# A minibinder at the surface of a flavodoxin-like domain

The target was a flavodoxin-like domain-containing protein from Anaerolineae, and the starting design was an 83-residue helical minibinder.

Target sequence: MNVLVGYASAHGSTAEIAEFIGKELAKRDFNVTVSNVADVQSLDGYDAFVLGSAIHAQMWLTEMSQFLERFRGKLTNMPVAFFITCIRVLEPDGYEHSLHEYVNHRILKQFHLKELTAFAGRLEMDAVDWNERWTLAARYDGAEPPGNYNQDFRNWQTIQAWSQKVADKFLFV

Starting design: MPRKLTPDELIAEILAIIRRRSGEHGVDPDVVEELLDAVATAFSEKGGASVFRVMADSGPQIDDDDLQRELHDEILALWRANR

Folding the sequences together gives this model.
Amino acid sequence: MNVLVGYASAHGSTAEIAEFIGKELAKRDFNVTVSNVADVQSLDGYDAFVLGSAIHAQMWLTEMSQFLERFRGKLTNMPVAFFITCIRVLEPDGYEHSLHEYVNHRILKQFHLKELTAFAGRLEMDAVDWNERWTLAARYDGAEPPGNYNQDFRNWQTIQAWSQKVADKFLFV
Amino acid sequence: MPRKLTPDELIAEILAIIRRRSGEHGVDPDVVEELLDAVATAFSEKGGASVFRVMADSGPQIDDDDLQRELHDEILALWRANR
């Protein structure tokens, strides 16, 4: 089974998650291509898709929206798993909030969506948006965040478990 | 020796910062009033740092990076001086 793992990333954190997911799927004998969605010219030859975007200003990145619109006709007929990355997931109720507010469900309900999740990413302070800055303020009760702001919040065990769940769902006939 | 603001004084000053800077940046008055109401309500119901969560969840309706920087820096400076 040929799988595209397509990502939209501003800072590399989401790209690294996508690369990790690709390696986990390859352990399940999938033939995996990992690519920035902006570089994808055709969906020919793929059977299933894992798509993931960083969140900017409470929305997935523009290049993910452009990808979904460009290939909507083909994607609606094939299995899709979707993930987002944001530090909001670290807050109380943040996972549920992220999936409810940062995902355009009108678009995603058009697809054969097998899995949807949210992961925390790695924080790069010279590239954070104002949503992330206010989220940090809320998390630390208005104090300075501890240590270097460039913190890696990724939970690779959680990402690994989700990847195996996606593999199982793609193998379901 | 600067006197720390009471909680009521602190929220009033935060709301004043939002209103003043948003007005200077030409934000739609209806958007500003909705944000002020959300911030005031969150502070009244949950107190404290809940205002920052409102800014995180509602602030993107203000699509102006310079305004966001001014609000963030001024509100946090005020907060830290009074905590």

The binder met the target with its third and fourth helices and the loop between them. Binder F52, M55, A56, H72 and I75 gathered around target W134, while binder R53, D57 and R80 formed salt bridges with target E91, R88 and E144, respectively. All structures and binding effects described here are computed estimates, and only experiments could confirm them. Each candidate was compared with its parent, the best design up to that point.

## 1. S58→N

With S58→N, predicted affinity was essentially unchanged. Serine in this binder loop only grazed target Q58, and asparagine did the same, so the larger polar group apparently found no new partner. The parent was retained.

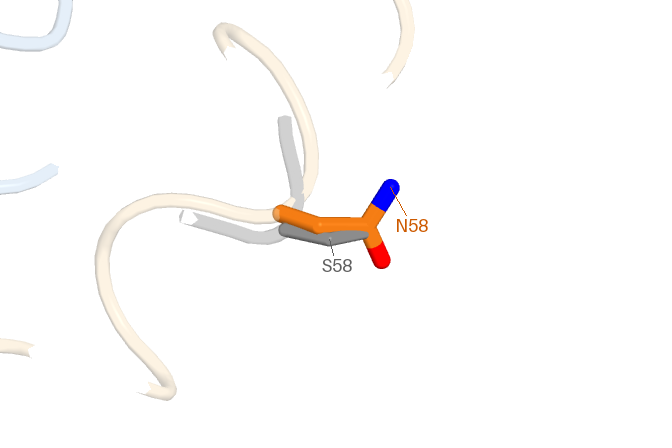
S58→N, with the old side chain gray and the new one orange; target residues, blue in these close-ups, are too distant to appear here. Only one of the repeated predictions is pictured each time, with dashes for its possible hydrogen bonds; the discussion ignores those that don't recur across predictions.

## 2. F52→T/R53→A/A56→G

The predicted effect of F52→T/R53→A/A56→G was negative, and the model could not place the candidate reliably. In the parent, F52 lay against target W134, A137, A138 and G142, R53 paired with target E91, and A56 touched target W134. All three side chains became smaller, probably sacrificing both nonpolar contact and charge pairing, but their shares could not be separated.

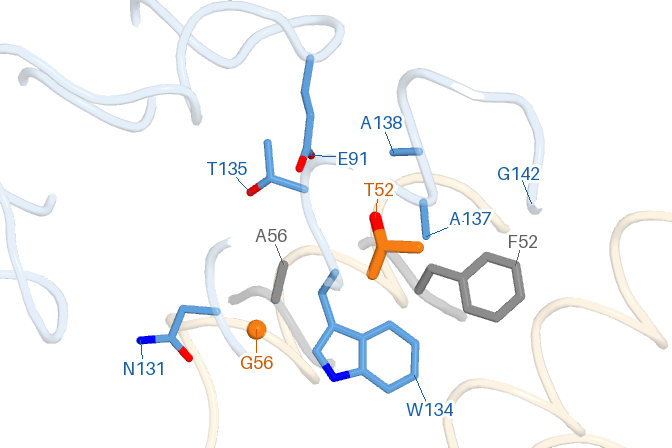
F52→T and A56→G near target E91, N131, W134, A137 and A138.

## 3. W79→Y

W79→Y left the candidate about as likely to bind as the parent, by the model. Tryptophan had hydrogen-bonded to the backbone of target D141 and rested on target G142. Tyrosine also bonded to D141 and covered G142, suggesting that either polar aromatic could serve here. W79 stayed.

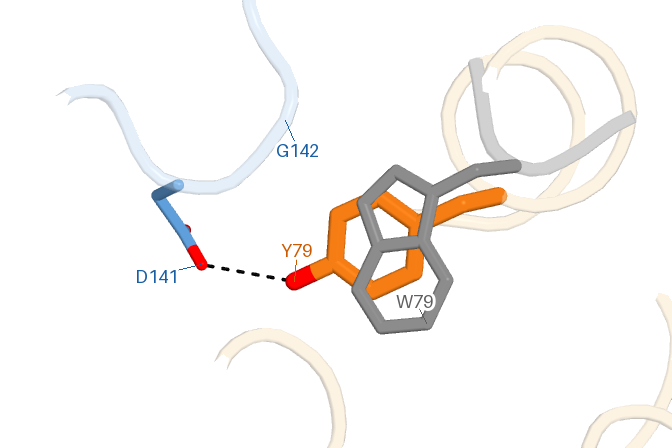
W79→Y beside target D141 and G142.

## 4. D57→R/L71→Y/R80→H

The modelled interface deteriorated with D57→R/L71→Y/R80→H, and no dependable arrangement emerged. Binder D57 had engaged target R88 and H97, and binder R80 had bridged to target E144, whereas L71 had only brushed target W134. Reversing one charge and largely removing another plausibly undid both salt bridges, although no substitution was tested alone.

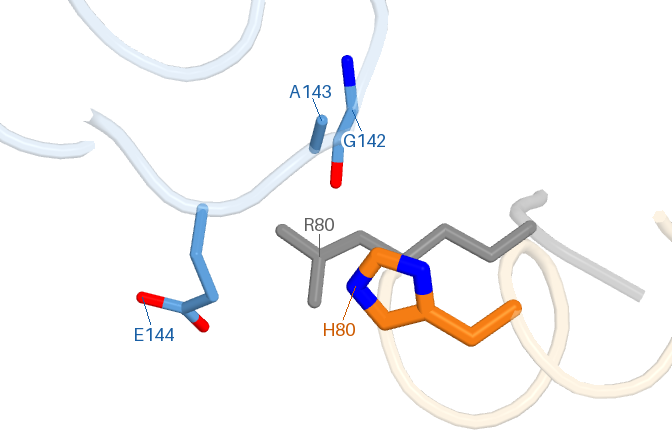
R80→H beside target G142, A143 and E144.

## 5. F52→I

F52→I made the candidate less likely to bind, by the model, and left its position on the target uncertain. Phenylalanine had spanned target W134, A137, A138 and G142. Isoleucine is also hydrophobic, so the loss suggested that this patch needed the reach or flat face of the ring.

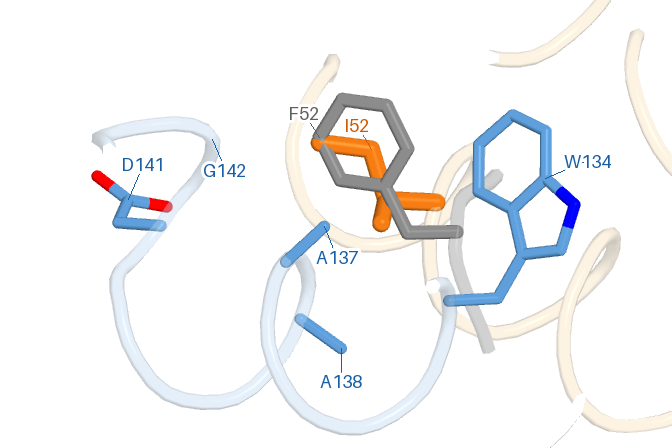
F52→I against target W134, A137, A138, D141 and G142.

## 6. A56→M

Predicted affinity was higher with A56→M. Alanine had touched target W134 and made backbone hydrogen bonds to target Q58 and N131. Methionine kept these and also reached target R88, E91 and T135, its flexible chain apparently filling space that a methyl group had left empty. Binder R80 gained a hydrogen bond to the backbone of target A143, while binder D57 lost its backbone bond to target Q58. This candidate became the parent.

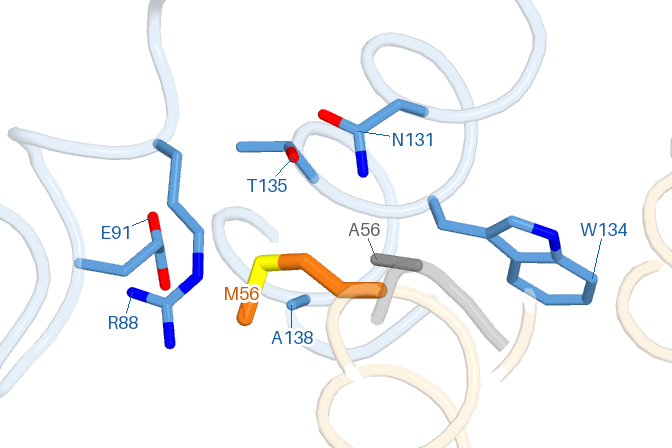
A56→M among target R88, E91, N131, W134, T135 and A138.

## 7. F52→R/M56→L/Q68→M

F52→R/M56→L/Q68→M had a strongly negative predicted effect, with no trustworthy binding geometry. The parent's F52 and M56 both contacted target W134, and its Q68 hydrogen-bonded to that residue while lying against target W130. A charge on the nonpolar patch or a branched chain in methionine's space could have been responsible, but the combination did not single out a cause.

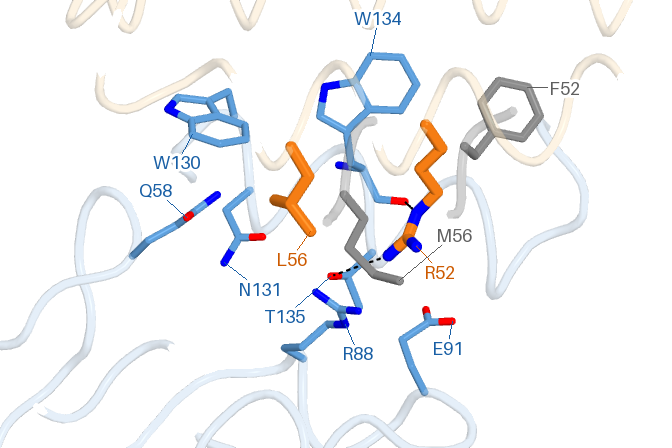
F52→R and M56→L near target Q58, R88, E91, W130 and W134.

## 8. M56→F/R80→E/R83→Y

With M56→F/R80→E/R83→Y, the candidate was much less likely to bind, by the model, which could not settle on a placement. A rigid ring may have fitted poorly where methionine lay between target R88, E91, W134 and T135. Glutamate at binder position 80 would also be expected to repel target E144, arginine's former partner. Binder R83 had made only marginal contact.

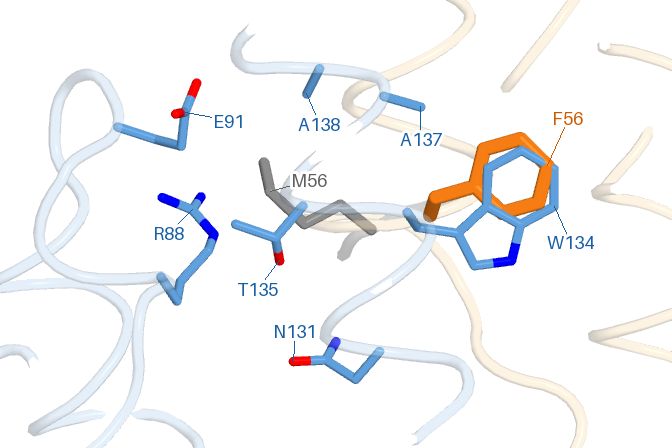
M56→F laid onto the parent's pose, near target R88, E91, W134 and T135.

## 9. M55→R

Predicted affinity was much lower after M55→R, and the complex could not be modelled with confidence. Methionine had rested against target W134. Arginine can stack on tryptophan, but here the cost of partly burying its charge may have outweighed any such benefit. A short contact list evidently did not make this position freely replaceable.

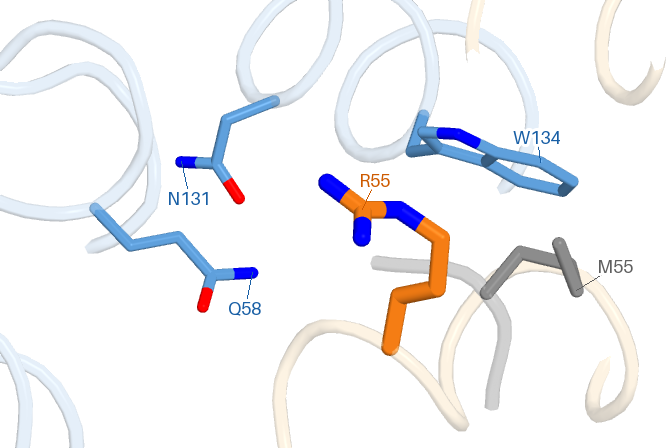
M55→R near target Q58, N131 and W134.

## 10. H72→T

The modelled interface improved greatly with H72→T. Histidine had lain against target R133 and W134. Threonine kept both contacts, touched target W130 and hydrogen-bonded to R133. Around it, binder D73 formed a salt bridge with target R133, binder D65 reached target W130, and binder L76 moved from target G142 to W134. The smaller side chain probably let the fourth helix seat more snugly, and the candidate became the new parent.

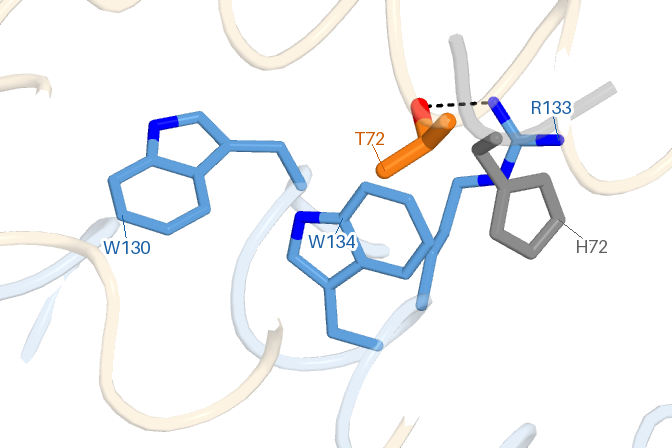
H72→T against target W130, R133 and W134.

## 11. G59→P/Q61→L/Q68→M

The predicted effect of G59→P/Q61→L/Q68→M was positive. Binder position 59 remained at the fringe of the interface, and 61 had no lasting target contact before or after. M68 stayed against target W130 but lacked glutamine's hydrogen bond to target W134.

Binder P60 gained contact with target W130, and binder S58 and R69 gained hydrogen bonds involving the backbone, to target Q58 and V128 respectively. Binder T72 lost its bond to target R133. Proline may have stiffened the loop, and methionine may have suited the tryptophan surface, but neither was tested alone. All three substitutions were carried forward.

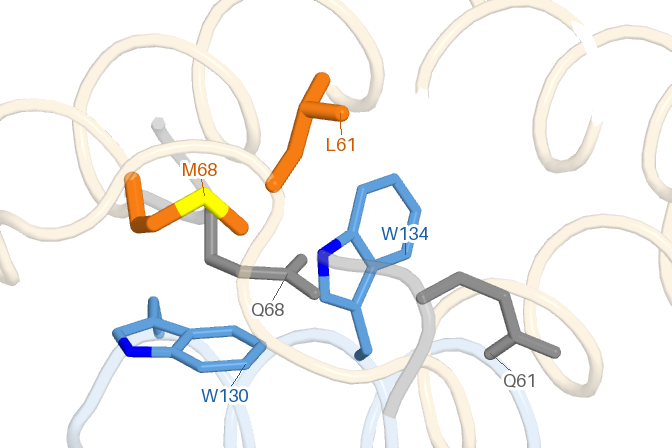
Q68→M and Q61→L, shown with target W130 and W134.

## 12. D65→T

D65→T lowered predicted affinity sharply. Aspartate had both touched and hydrogen-bonded to target W130, whereas threonine scarcely reached it. Binder R69 also lost its contacts with target V128 and R133. A carboxylate is a good acceptor for an indole NH, and the shorter reach of threonine's hydroxyl probably could not replace it. The parent was kept.

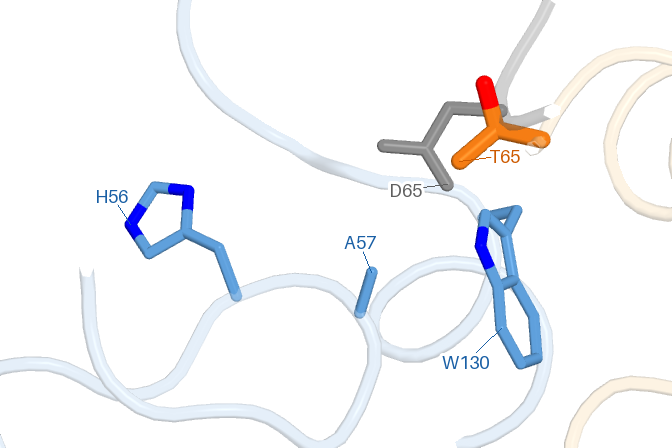
D65→T near target H56, A57 and W130.

## 13. F52→R/P59→I/L71→G

F52→R/P59→I/L71→G was much less likely to bind, by the model, and had no well-defined position on the target. Binder P59 and L71 had been peripheral, though replacing them could have loosened the loop and the fourth helix. Removing F52 from target W134, A137 and A138 was a likely contributor, given the earlier result with isoleucine alone.

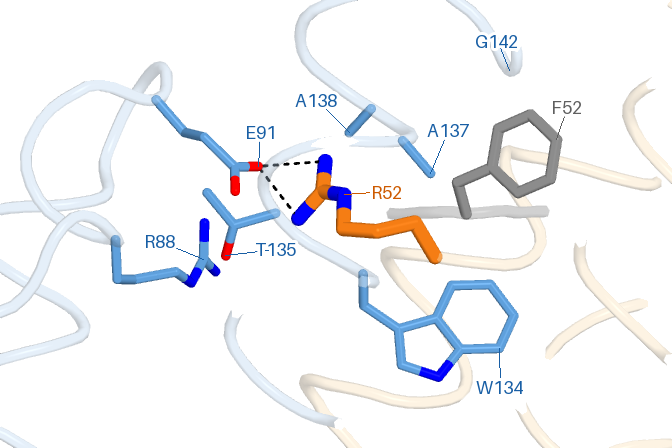
F52→R near target R88, E91, W134, A137 and A138.

## 14. F52→L/P59→A/D65→G

The modelled interface deteriorated severely with F52→L/P59→A/D65→G, leaving no reliable structure to inspect. Leucine lacked the ring that had covered the patch beside target W134, and glycine had no side chain to bond with target W130. Positions 52 and 65 had each proved sensitive to a single substitution, so either or both could have mattered. The role of P59→A remained unknown.

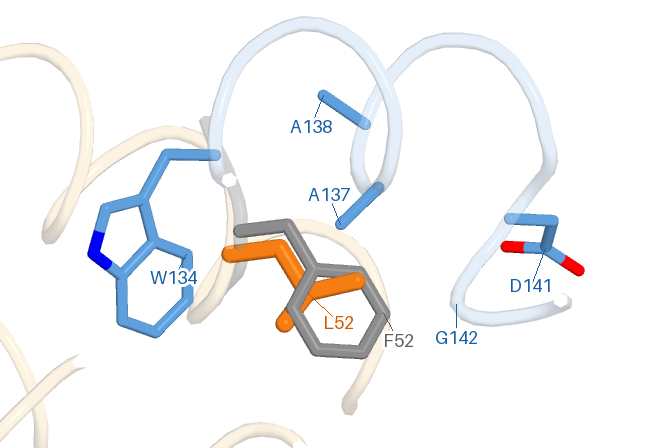
F52→L against target W134, A137, A138, D141 and G142.

## 15. M56→Q/M68→Y/R69→K

For M56→Q/M68→Y/R69→K, the predicted effect was strongly negative. Q56 kept the backbone bonds and added a hydrogen bond to target T135, but lost contact with target E91. Y68 still touched target W130. K69 gave up arginine's bond to the backbone of target V128 and only skimmed target W130 and R133, while binder P60 and D65 lost their packing against W130. Looser coverage of that tryptophan may have outweighed the new polar contacts, though no single substitution could be blamed.

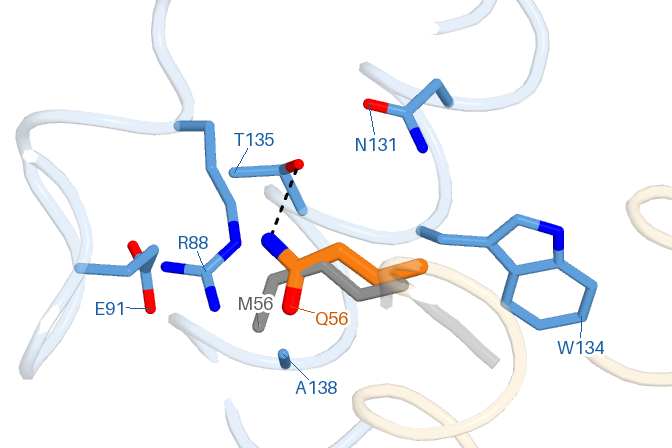
M56→Q among target R88, E91, N131, W134, T135 and A138.

## 16. L76→Y

Predicted affinity was lower with L76→Y. Leucine had fitted against target W134 and A137. Tyrosine kept A137 but traded W134 for target R133, hydrogen-bonding to its backbone. Binder M56 also lost its backbone bond to target N131. The new bond apparently did not repay the loss of compact nonpolar packing, and leucine stayed.

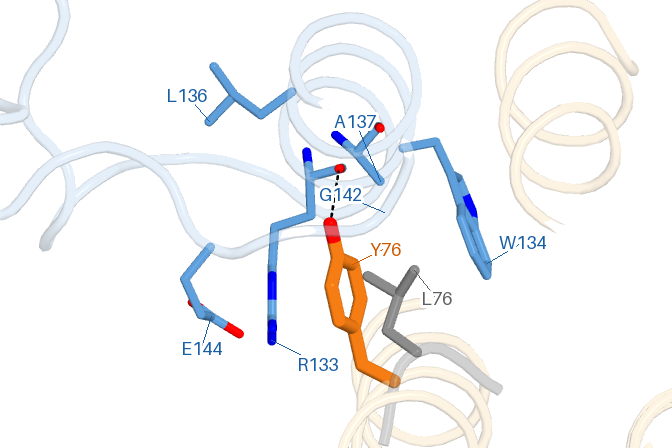
L76→Y near target R133, W134, L136 and A137.

## 17. S58→T

S58→T made binding less likely, by the model. Both residues formed a backbone hydrogen bond to target Q58, so the local contacts did not explain the decline. Binder R69 lost its contacts with target V128 and R133, perhaps because the branched side chain shifted the loop and the adjoining helix. Serine was retained.

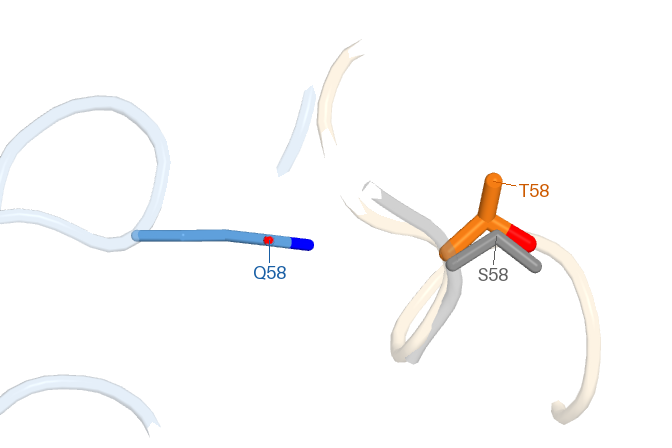
S58→T beside target Q58.

## 18. D73→T

The modelled interface deteriorated markedly with D73→T. Aspartate had formed a salt bridge with target R133, while threonine made no persistent target contact. Binder R69 lost its bond to target V128, and binder P60 left target W130. Besides attracting R133, the acid may have offset the repulsion from the binder's nearby arginines. The substitution was not adopted.

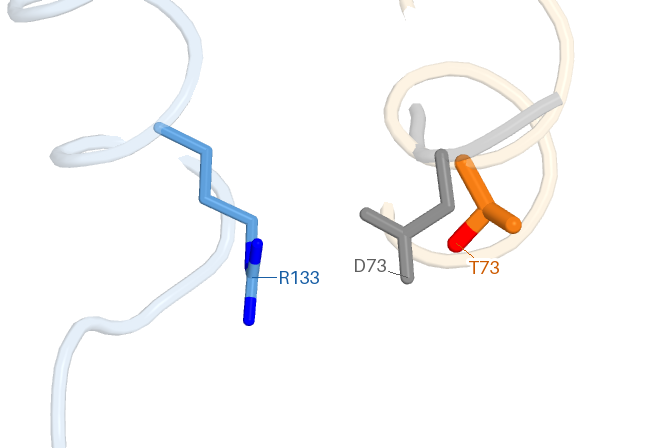
D73→T beside target R133.

## What the predictions favor at this target

The best design was candidate 11, which carried A56→M/G59→P/Q61→L/Q68→M/H72→T. It had a confidently modelled interface and was much more likely to bind than the starting design, by the model.

Final design: MPRKLTPDELIAEILAIIRRRSGEHGVDPDVVEELLDAVATAFSEKGGASVFRVMMDSPPLIDDDDLMRELTDEILALWRANR

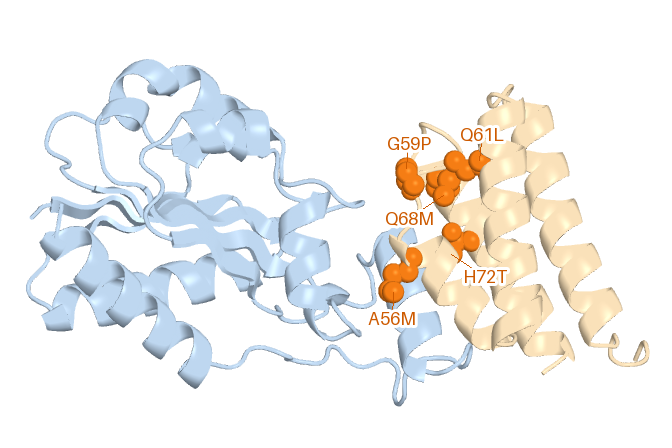
The final complex, with the target pale blue, the binder pale orange and side chains that differ from the start as orange spheres.

The predictions favored a close, largely nonpolar fit around target W134: an aromatic ring at binder position 52, flexible methionines at 55 and 56, a small threonine at 72 and leucine at 76. Target W130 was covered by binder P60, M68 and R69, with D65 supplying a hydrogen bond. The support for P59, L61 and M68 applied only to the three together.

Around this core, the modelled interface paired opposite charges: binder D73 with target R133, D57 with target R88, and R80 with target E144. Only the first pair was tested in isolation. Positions 58 and 79 tolerated asparagine and tyrosine in the starting design, without gain.

The predictions argued against losing the ring at 52, placing arginine at 55 or tyrosine at 76, branching the side chain at 58, and replacing the aspartate at 65 or 73 with threonine. An added hydrogen bond was not enough when packing against the target's tryptophans was lost.